The surface that this antibody Fv covered on ThiS, a thiamine biosynthesis protein from Alcaligenaceae, had two kinds of chemistry. Alanines and phenylalanines from the strands and an adjoining loop formed a hydrophobic patch with a glutamate at its edge. Beside it, helical turns presented prolines, arginines and a lysine.

Target: MSTLHISVNGTEHNIASGTTLAQLIAHLQSTAGQADDPAAVATAVNEVFIPRPKRGDTVLSEGDQVFTFSPITGG

Starting binder: VH: EVQLVESGGGLVQPGGSLRLSCAASGFTLNNYIINWVRQAPGKGLEWVGQIILFRRSATTHYAESVKGRFTISRDDSKNSLYLQMNSLKTEDTAVYYCAREKLDGLIPRYWGQGTTVTVSS VL: DIVMTQTPLSLSVTPGQPASISCKSSQSLVDSDGIIYLNWVLQKPGQSPQRLIYEGSNRASGVPDRFSGSGSGTDFTLKISRVEAEDVGVYYCMQSYDLPTFGQGTKLEIK

Co-folded model of the target and the binder:
């Protein structure tokens, strides 16, 4: 089984080959004890913003730099 | 207060070019999506394109009807976006709006008043 | 492109009566997490468009509770429980699942 080395907000993570951004976000929320709420986070990979519907089609690669942040909420 | 003001509309012949501006105030052009939406006379809304502003990068997308002819760009020193329109067709005649949405916001919250582009012989 | 089809294209309603607008998409607007990428926009006469409903059923700030959105998959409905004179304008459904597209619009008039 291949393991990829990526970063999430500058912190190193080891993930299985074939992991999508959607799966990574769900995993991070689960390990942080947060609700499974994909709308609670915005994401980018290698400085490119990844829209929420496209996370499931974004397969991560060795050395990817994932950035997560709170979306700007507004009424 | 958040405002967007479109300008640069006018009368142009088919095949001509025009540059529209979208001046932003009340926020900086970072970590937002800015959409261009147009409305032909008596017709409905049509999405034209967007610029996704994330940190130091900008990603653009365009409707098939304008791809290769229209280009969206940013000028942070003027807190403005531009829609460069080349090879204009009579079908491009419309009121053009810029509209801001937050990243993954789903729907623009703030819309400008629009600027009118007329393409005719 | 995802095609959005609205019906009817025009409504004439007596004040105080309900109104219903249908929006159908050429593919599902629901992602694997159950998020609905169908939105509603209102353009009142002489005004710029304004947001009305997002994520299928959530009212935007300042939108009266007589407006409700429902549906999932490819079939969506906007309802106004009791139409008022201020509700006149053109209603558009808009998908944000992929690059945005709008329905044709439904013009609401007071009879």
């Amino acid at each position: 089984m291949s393991t990829l080395h990526i970063s999430v907000n500058g912190t190193e993570h080891n993930i299985a080959s074939g992991t999508t951004l959607a799966q990574l976000i769900a995993h991070l929320q689960s390990t942080a004890g947060q609700a499974d709420d994909p709308a609670a986070v915005a994401t980018a990979v290698n400085e490119v913003f990844i829209p929420r519907p496209k996370r499931g089609d974004t397969v991560l690669s060795e050395g990817d730099q994932v950035f997560t942040f709170s979306p700007i909420t507004g009424g | 207060e958040v405002q967007l003001v479109e300008s640069g509309g006018g009368l142009v012949q088919p095949g001509g070019s025009l540059r529209l501006s979208c001046a932003a105030s009340g926020f900086t052009l970072n970590n937002y999506i800015i959409n261009w939406v147009r409305q032909a006379p008596g017709k409905g809304l049509e999405w034209v394109g967007q610029i996704i502003l994330f940190r130091r990068s900008a990603t653009t997308h365009y409707a098939e009807s304008v791809k290769g002819r229209f280009t969206i760009s940013r000028d942070d020193s003027k807190n403005s976006l531009y829609l460069q329109m080349n090879s204009l067709k009579t079908e491009d005649t419309a009121v053009y709006y810029c509209a801001r949405e937050k990243l993954d916001g789903l729907i623009p919250r703030y819309w400008g008043q629009g600027t009118t582009v007329t393409v005719s012989s | 492109d995802i095609v959005m089809t609205q019906t009817p294209l025009s409504l004439s309603v007596t004040p105080g009566q309900p109104a219903s607008i249908s929006c159908k998409s050429s593919q599902s607007l629901v992602d694997s997490d159950g998020i609905i990428y169908l939105n509603w926009v209102l353009q009142k006469p002489g005004q710029s468009p304004q947001r009305l409903i997002y994520e299928g059923s959530n009212r935007a700030s300042g939108v009266p509770d007589r407006f409700s959105g429902s549906g999932s998959g490819t079939d969506f409905t906007l309802k106004i429980s009791r139409v008022e004179a201020e509700d006149v304008g053109v209603y558009y459904c808009m998908q944000s699942y992929d690059l945005p597209t709008f329905g044709q619009g439904t013009k609401l008039e007071i009879k």

All structures and outcomes here were computed, so each verdict reflects a prediction and no laboratory measurement. Binder residues carry HC for the heavy chain or LC for the light chain, and unprefixed residues belong to the target. Numbering runs sequentially along each chain.

The starting design was the first baseline. The opening round changed HC Tyr32 to Met, HC Ile52 to Met and LC Asp98 to Phe. The tyrosine had no lasting target contact, the isoleucine lay against Phe49, and the aspartate formed a salt bridge with Lys54. The variant was predicted to bind worse. It could not be placed reliably on the target, leaving the lost charge pair as only one possible cause.

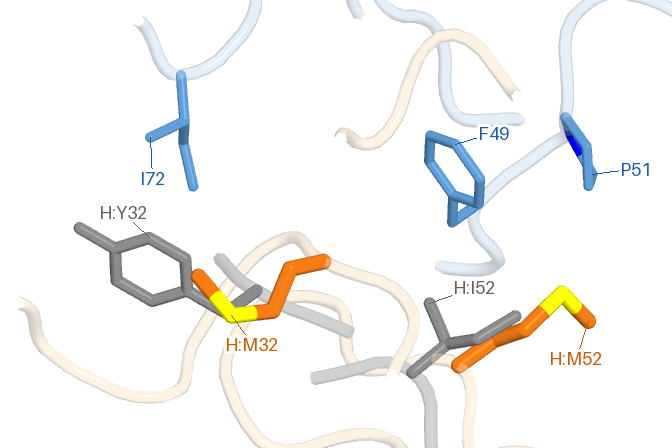
HC Ile52 to Met and HC Tyr32 to Met, with old side chains gray, new ones orange, and target Phe49, Pro51 and Ile72 blue. Dashes in these pictures mark polar contacts in a single prediction; the description keeps to bonds found in a majority of the models.

Round two changed HC Phe54 to Leu, HC Asp104 to Leu and LC Ser96 to His. The phenylalanine covered the hydrophobic patch, the aspartate bonded to Arg52 and paired with Arg55, and the serine grazed Pro53. Together these edits were expected to hurt. No trustworthy pose emerged to explain why, and the baseline stood.

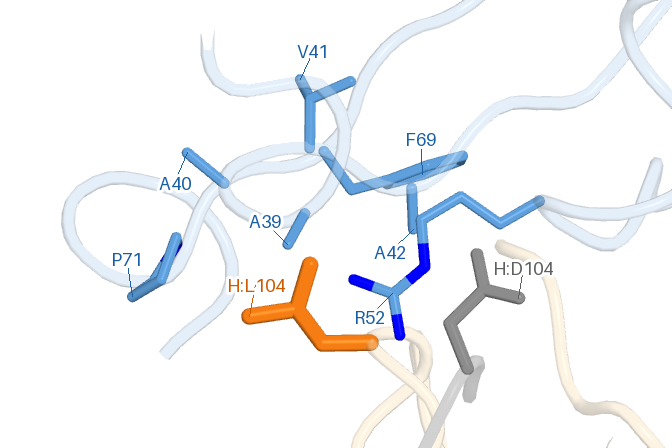
HC Asp104 to Leu, near target Ala39, Ala42, Arg52 and Pro71.

Round three changed only HC Phe54 to Met, in CDR-H2, where the ring had touched Ala44, Glu47, Phe49, Phe67 and Phe69. This design was predicted to bind better and became the baseline. Methionine kept only Phe69, but HC Asn31 now reached Phe69 too, and HC Arg56 met Glu47. A flexible side chain may have let its neighbours settle closer.

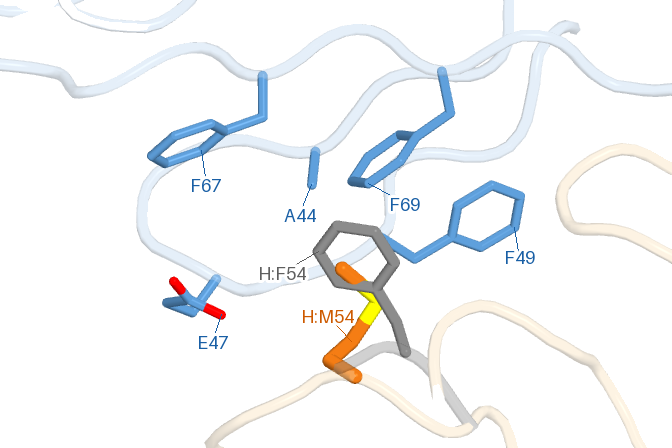
HC Phe54 to Met, among target Ala44, Glu47, Phe49, Phe67 and Phe69.

Next came HC Ser57 to Ile, HC Asp104 to Gln and LC Tyr37 to Trp. The serine had hydrogen-bonded to the Glu47 backbone. The aspartate had contacted Ala42, Phe49, Arg52 and Arg55, and the tyrosine had rested on Arg52 and Pro53. The combination was predicted to boost binding and was carried forward.

In a shifted pose, isoleucine lay against Glu47 and tryptophan retained the tyrosine's partners. Glutamine gave up the Arg55 salt bridge but touched Ala39, its backbone still bonded to Arg52. HC Met54 moved from Phe69 to Thr43 and Ala44. A better overall fit plausibly outweighed the lost charge pair, though this round could not credit any one edit.

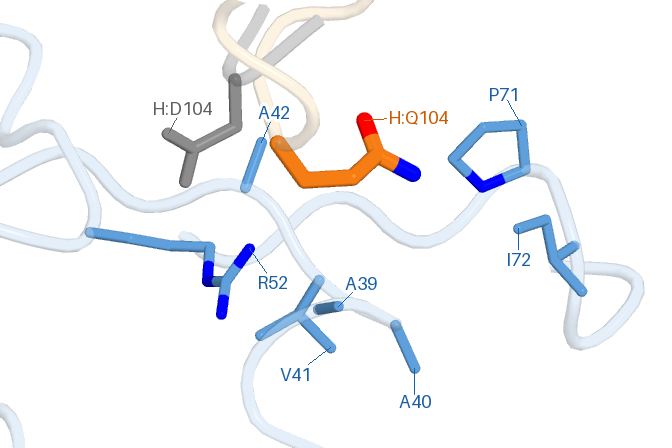
HC Asp104 to Gln, with target Ala39, Ala42, Arg52 and Pro71.

Round five changed LC Asp31 to Arg, at a CDR-L1 position touching Pro53. Predicted binding diminished sharply, and the edit was dropped. The pose was uncertain, but a long, positive side chain would probably sit poorly near Arg52 and Lys54.

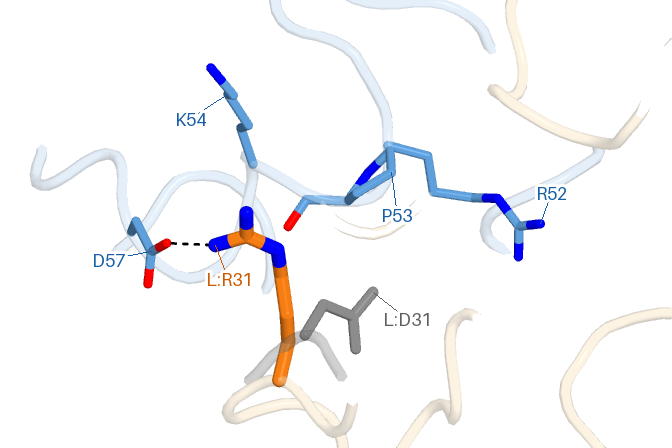
LC Asp31 to Arg, beside target Arg52, Pro53, Lys54 and Asp57.

Round six changed HC Arg109 to Glu, at a CDR-H3 position without persistent target contact. The edit was expected to help, and it joined the baseline. Glutamate made no steady contact either, so direct interactions did not explain the gain. A less positive binder may have suited the basic part of the site.

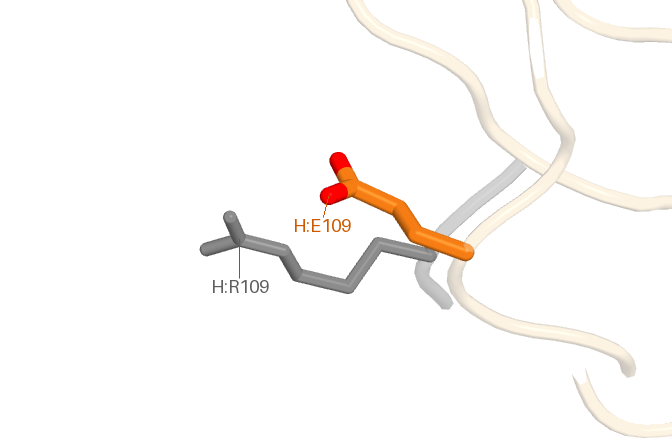
HC Arg109 to Glu, with no target residue near enough to draw.

Round seven returned HC Gln104 to Asp. This CDR-H3 glutamine had touched Ala39 and Pro71 and hydrogen-bonded to the Ala39 backbone, while its own backbone bonded to Arg52. The reversion was predicted to bind far worse, so glutamine stayed. Aspartate kept Arg52 and Pro71 but lost Ala39, and the pose shifted without restoring the Arg55 salt bridge. An amide can donate a hydrogen bond where a carboxylate cannot, which likely mattered here.

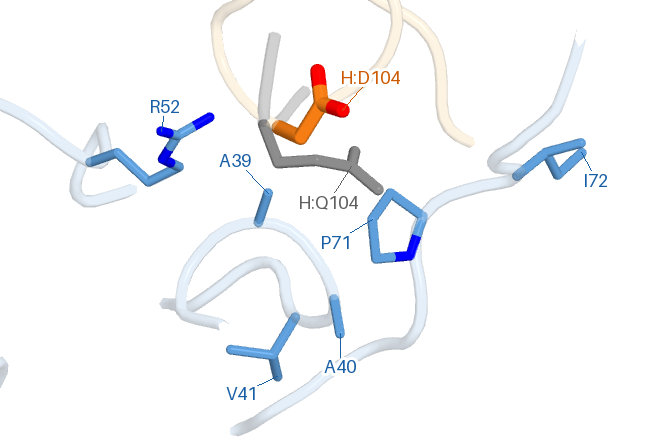
HC Gln104 to Asp, near target Ala39, Arg52 and Pro71.

Round eight shortened HC Ile52 to Val at its contact with Phe49. Predicted binding was about the same, and the baseline kept isoleucine. Valine still reached Phe49, while HC Arg55 picked up Phe69. The smaller branched side chain apparently did the same job.

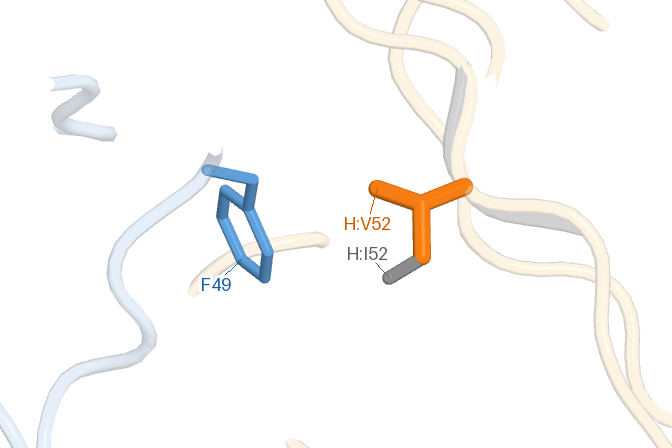
HC Ile52 to Val, beside target Phe49.

Round nine combined the reversions HC Met54 to Phe, HC Gln104 to Asp and LC Trp37 to Tyr. Methionine had by now spread over Ala42, Thr43, Ala44, Phe49 and Phe69. Glutamine contacted Ala39, Arg52 and Pro71, and tryptophan covered Arg52 and Pro53. The set was expected to hurt badly and was discarded.

As the pose moved, salt bridges formed with Arg55 and Lys54, yet phenylalanine missed Ala42 and Thr43, and both HC Leu106 and LC Asp31 left Pro53. The charge pairs seemingly could not repay the lost packing.

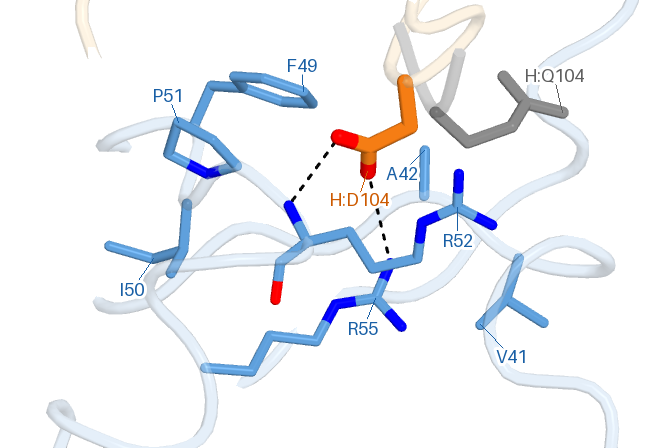
HC Gln104 to Asp, with target Phe49, Pro51, Arg52 and Arg55.

Round ten changed HC Ile107 to Ala, LC Asp33 to Tyr and LC Ile35 to Thr. The first had no stable target contact, while the others just brushed Ala22 and Arg52, respectively. The result was predicted to bind better and became the baseline.

Tyrosine lay against Ala22, Pro38 and Arg55, whereas alanine and threonine stayed peripheral. CDR-H2 gained contacts along Phe67, Thr68 and Phe69, although others, including HC Gln104 with Ala39, disappeared. The ring's broad surface was a plausible contributor, but it was never tested alone.

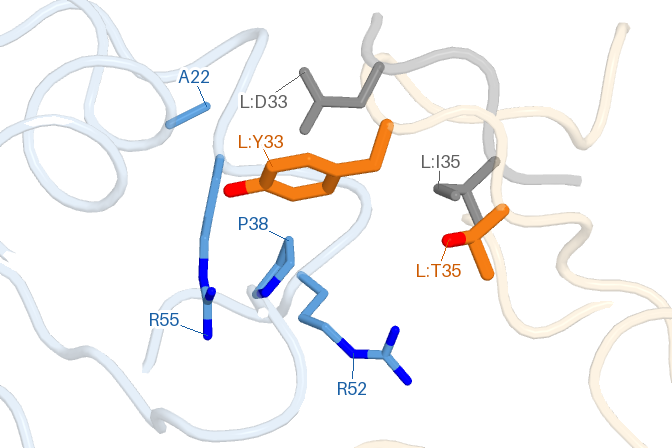
LC Asp33 to Tyr and LC Ile35 to Thr, near target Ala22, Pro38, Arg52 and Arg55.

Round eleven changed HC Glu101 to Ala, HC Gly105 to Ile and LC Ile36 to Thr, all at positions lacking a regular target partner. The edits were expected to make little difference and were not retained. The new isoleucine skimmed Arg52, and HC Leu106 gained Pro51 and Pro53, while HC Leu103 lost Pro71 and the Lys54 salt bridge broke. Gains and losses may have cancelled.

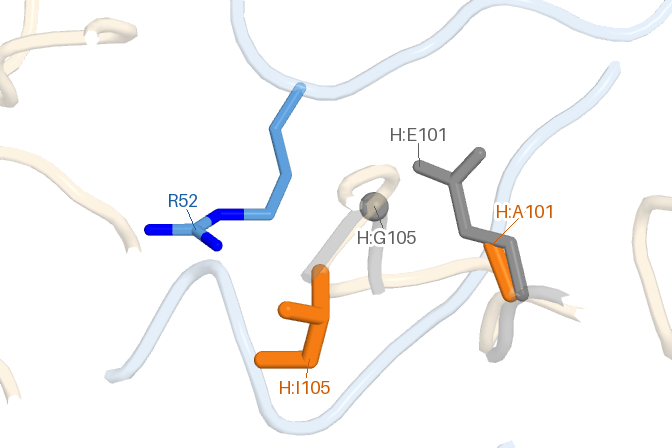
HC Gly105 to Ile and HC Glu101 to Ala, with target Arg52.

Then came HC Met54 to Tyr, HC Arg55 to Met and HC Gln104 to Trp. The baseline methionine spanned Ala42 through Ala44, Phe49 and Phe67 through Phe69. The arginine leaned on Phe69, and the glutamine's backbone bonded to Arg52. This variant was predicted to bind much worse and was set aside.

Tyrosine reached only Phe69, which the new methionine scarcely met. Tryptophan preserved the backbone bond and added Pro71 and Ile72. Reduced coverage of the hydrophobic patch was the likeliest cost.

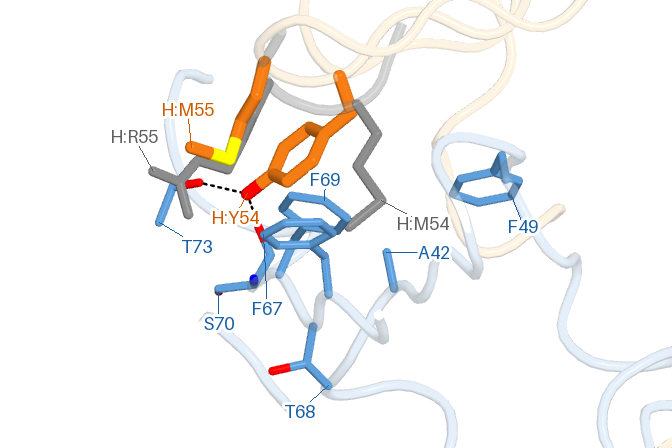
HC Met54 to Tyr and HC Arg55 to Met, near target Ala42, Phe49, Phe67 and Phe69.

Round thirteen changed HC Met54 to Trp, LC Asp31 to Trp and LC Asp98 to Gln. These residues had engaged the hydrophobic patch, Pro53 and Lys54, respectively. The edits were predicted to diminish binding greatly, leaving the baseline unchanged. Without a dependable pose, crowding by the large rings and loss of the salt bridge remained conjectures.

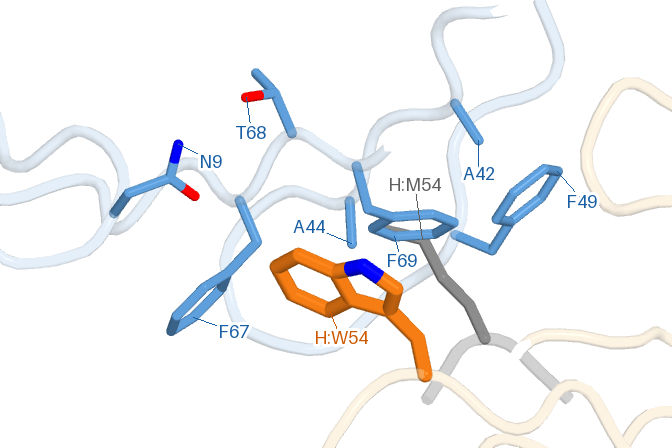
HC Met54 to Trp, among target Ala42, Ala44, Phe49, Phe67 and Phe69.

Round fourteen changed HC Met54 to Gly, HC Thr59 to Met and HC Leu103 to Trp. Alongside the methionine on the patch, threonine had touched Phe49 and bonded to its backbone, and leucine had contacted Ala42, Phe49, Phe69 and Pro71. Far worse binding was predicted, and none of the edits was kept. No reliable complex resulted. Removing a side chain, losing a hydroxyl and adding bulk could each have contributed.

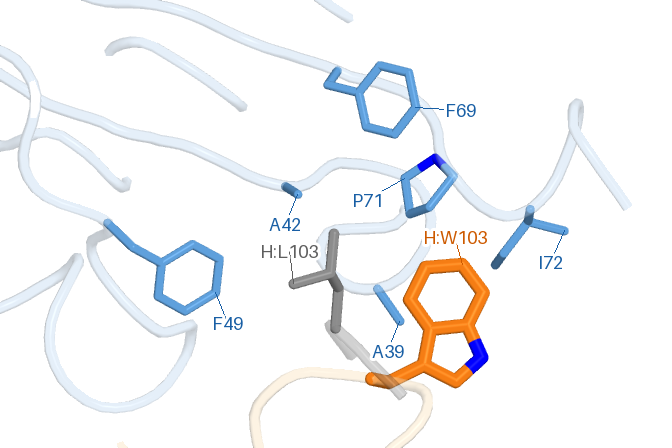
HC Leu103 to Trp, laid onto the earlier design's pose, with target Ala42, Phe49, Phe69 and Pro71.

Round fifteen changed LC Trp37 to Ser, where the indole had covered Arg52 and Pro53. This was expected to hurt severely, so tryptophan remained. Serine only grazed Pro53, and although LC Tyr33 reached Arg52, the backbone bond from HC Gln104 to that arginine vanished. The large ring probably both supplied packing and held Arg52 in position.

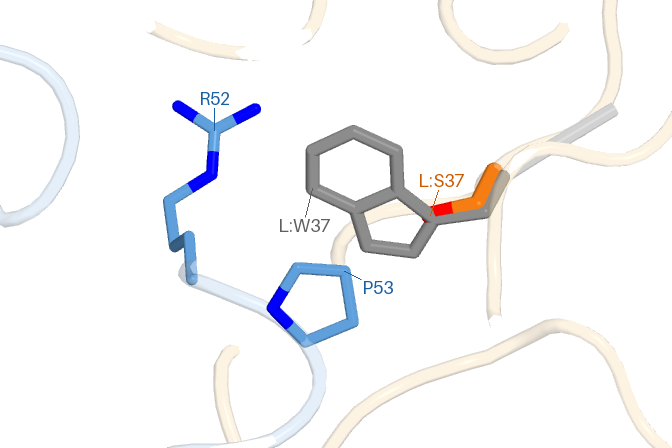
LC Trp37 to Ser, beside target Arg52 and Pro53.

Round sixteen changed HC Ile52 to Tyr, again at the Phe49 contact. The design was predicted to bind far worse and was not adopted. Tyrosine touched Phe49 and Pro51, but HC Met54 lost Thr43, Phe67 and Thr68. Since valine had been tolerated, the extra bulk likely propped the loop away from the strands.

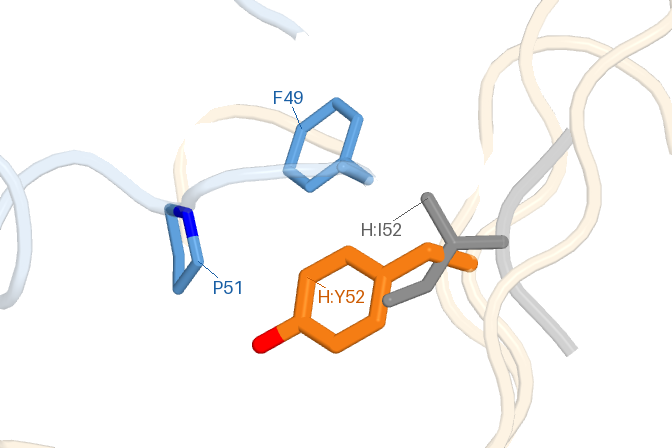
HC Ile52 to Tyr, beside target Phe49 and Pro51.

The best design overall was the baseline from round ten, which had a confidently modelled interface and was predicted to bind far better than the start. It carried HC Phe54 to Met, HC Ser57 to Ile, HC Asp104 to Gln, HC Ile107 to Ala, HC Arg109 to Glu, LC Asp33 to Tyr, LC Ile35 to Thr and LC Tyr37 to Trp.

Final binder: VH: EVQLVESGGGLVQPGGSLRLSCAASGFTLNNYIINWVRQAPGKGLEWVGQIILMRRIATTHYAESVKGRFTISRDDSKNSLYLQMNSLKTEDTAVYYCAREKLQGLAPEYWGQGTTVTVSS VL: DIVMTQTPLSLSVTPGQPASISCKSSQSLVDSYGTIWLNWVLQKPGQSPQRLIYEGSNRASGVPDRFSGSGSGTDFTLKISRVEAEDVGVYYCMQSYDLPTFGQGTKLEIK

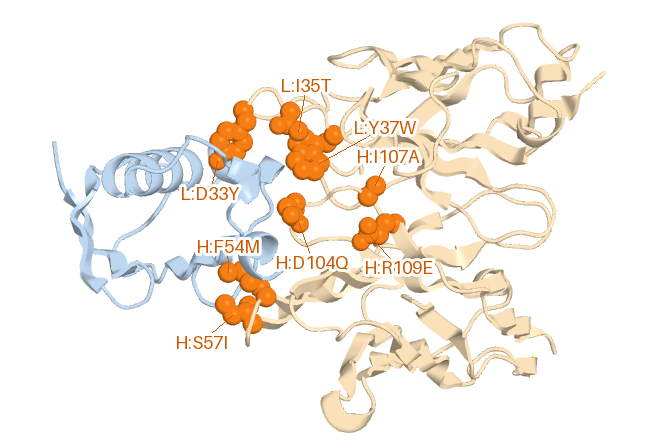
The whole final complex, with the target pale blue, the binder pale orange and side chains that differ from the start as orange spheres.

On the hydrophobic patch, the predictions favored flexible or branched nonpolar side chains: methionine at HC 54, isoleucine or valine at HC 52, and, alongside them, HC Ile57 and HC Leu103. HC Thr59 added a hydrogen bond to the Phe49 backbone. At HC 104, neutral glutamine was preferred over aspartate, even though aspartate could form a salt bridge.

Around Arg52 and Pro53, the predictions favored a large aromatic residue at LC 37. The best design supported it with LC Tyr33 on Pro38, LC Tyr97 on Pro53, and the acidic LC Glu55 and LC Asp98 paired with Arg52 and Lys54. Acidic residues also fared better than arginine at LC 31 and HC 109. The changes to avoid, by these predictions, were positive charge at those two positions, a small side chain at LC 37, and aromatic bulk at HC 52 or HC 54.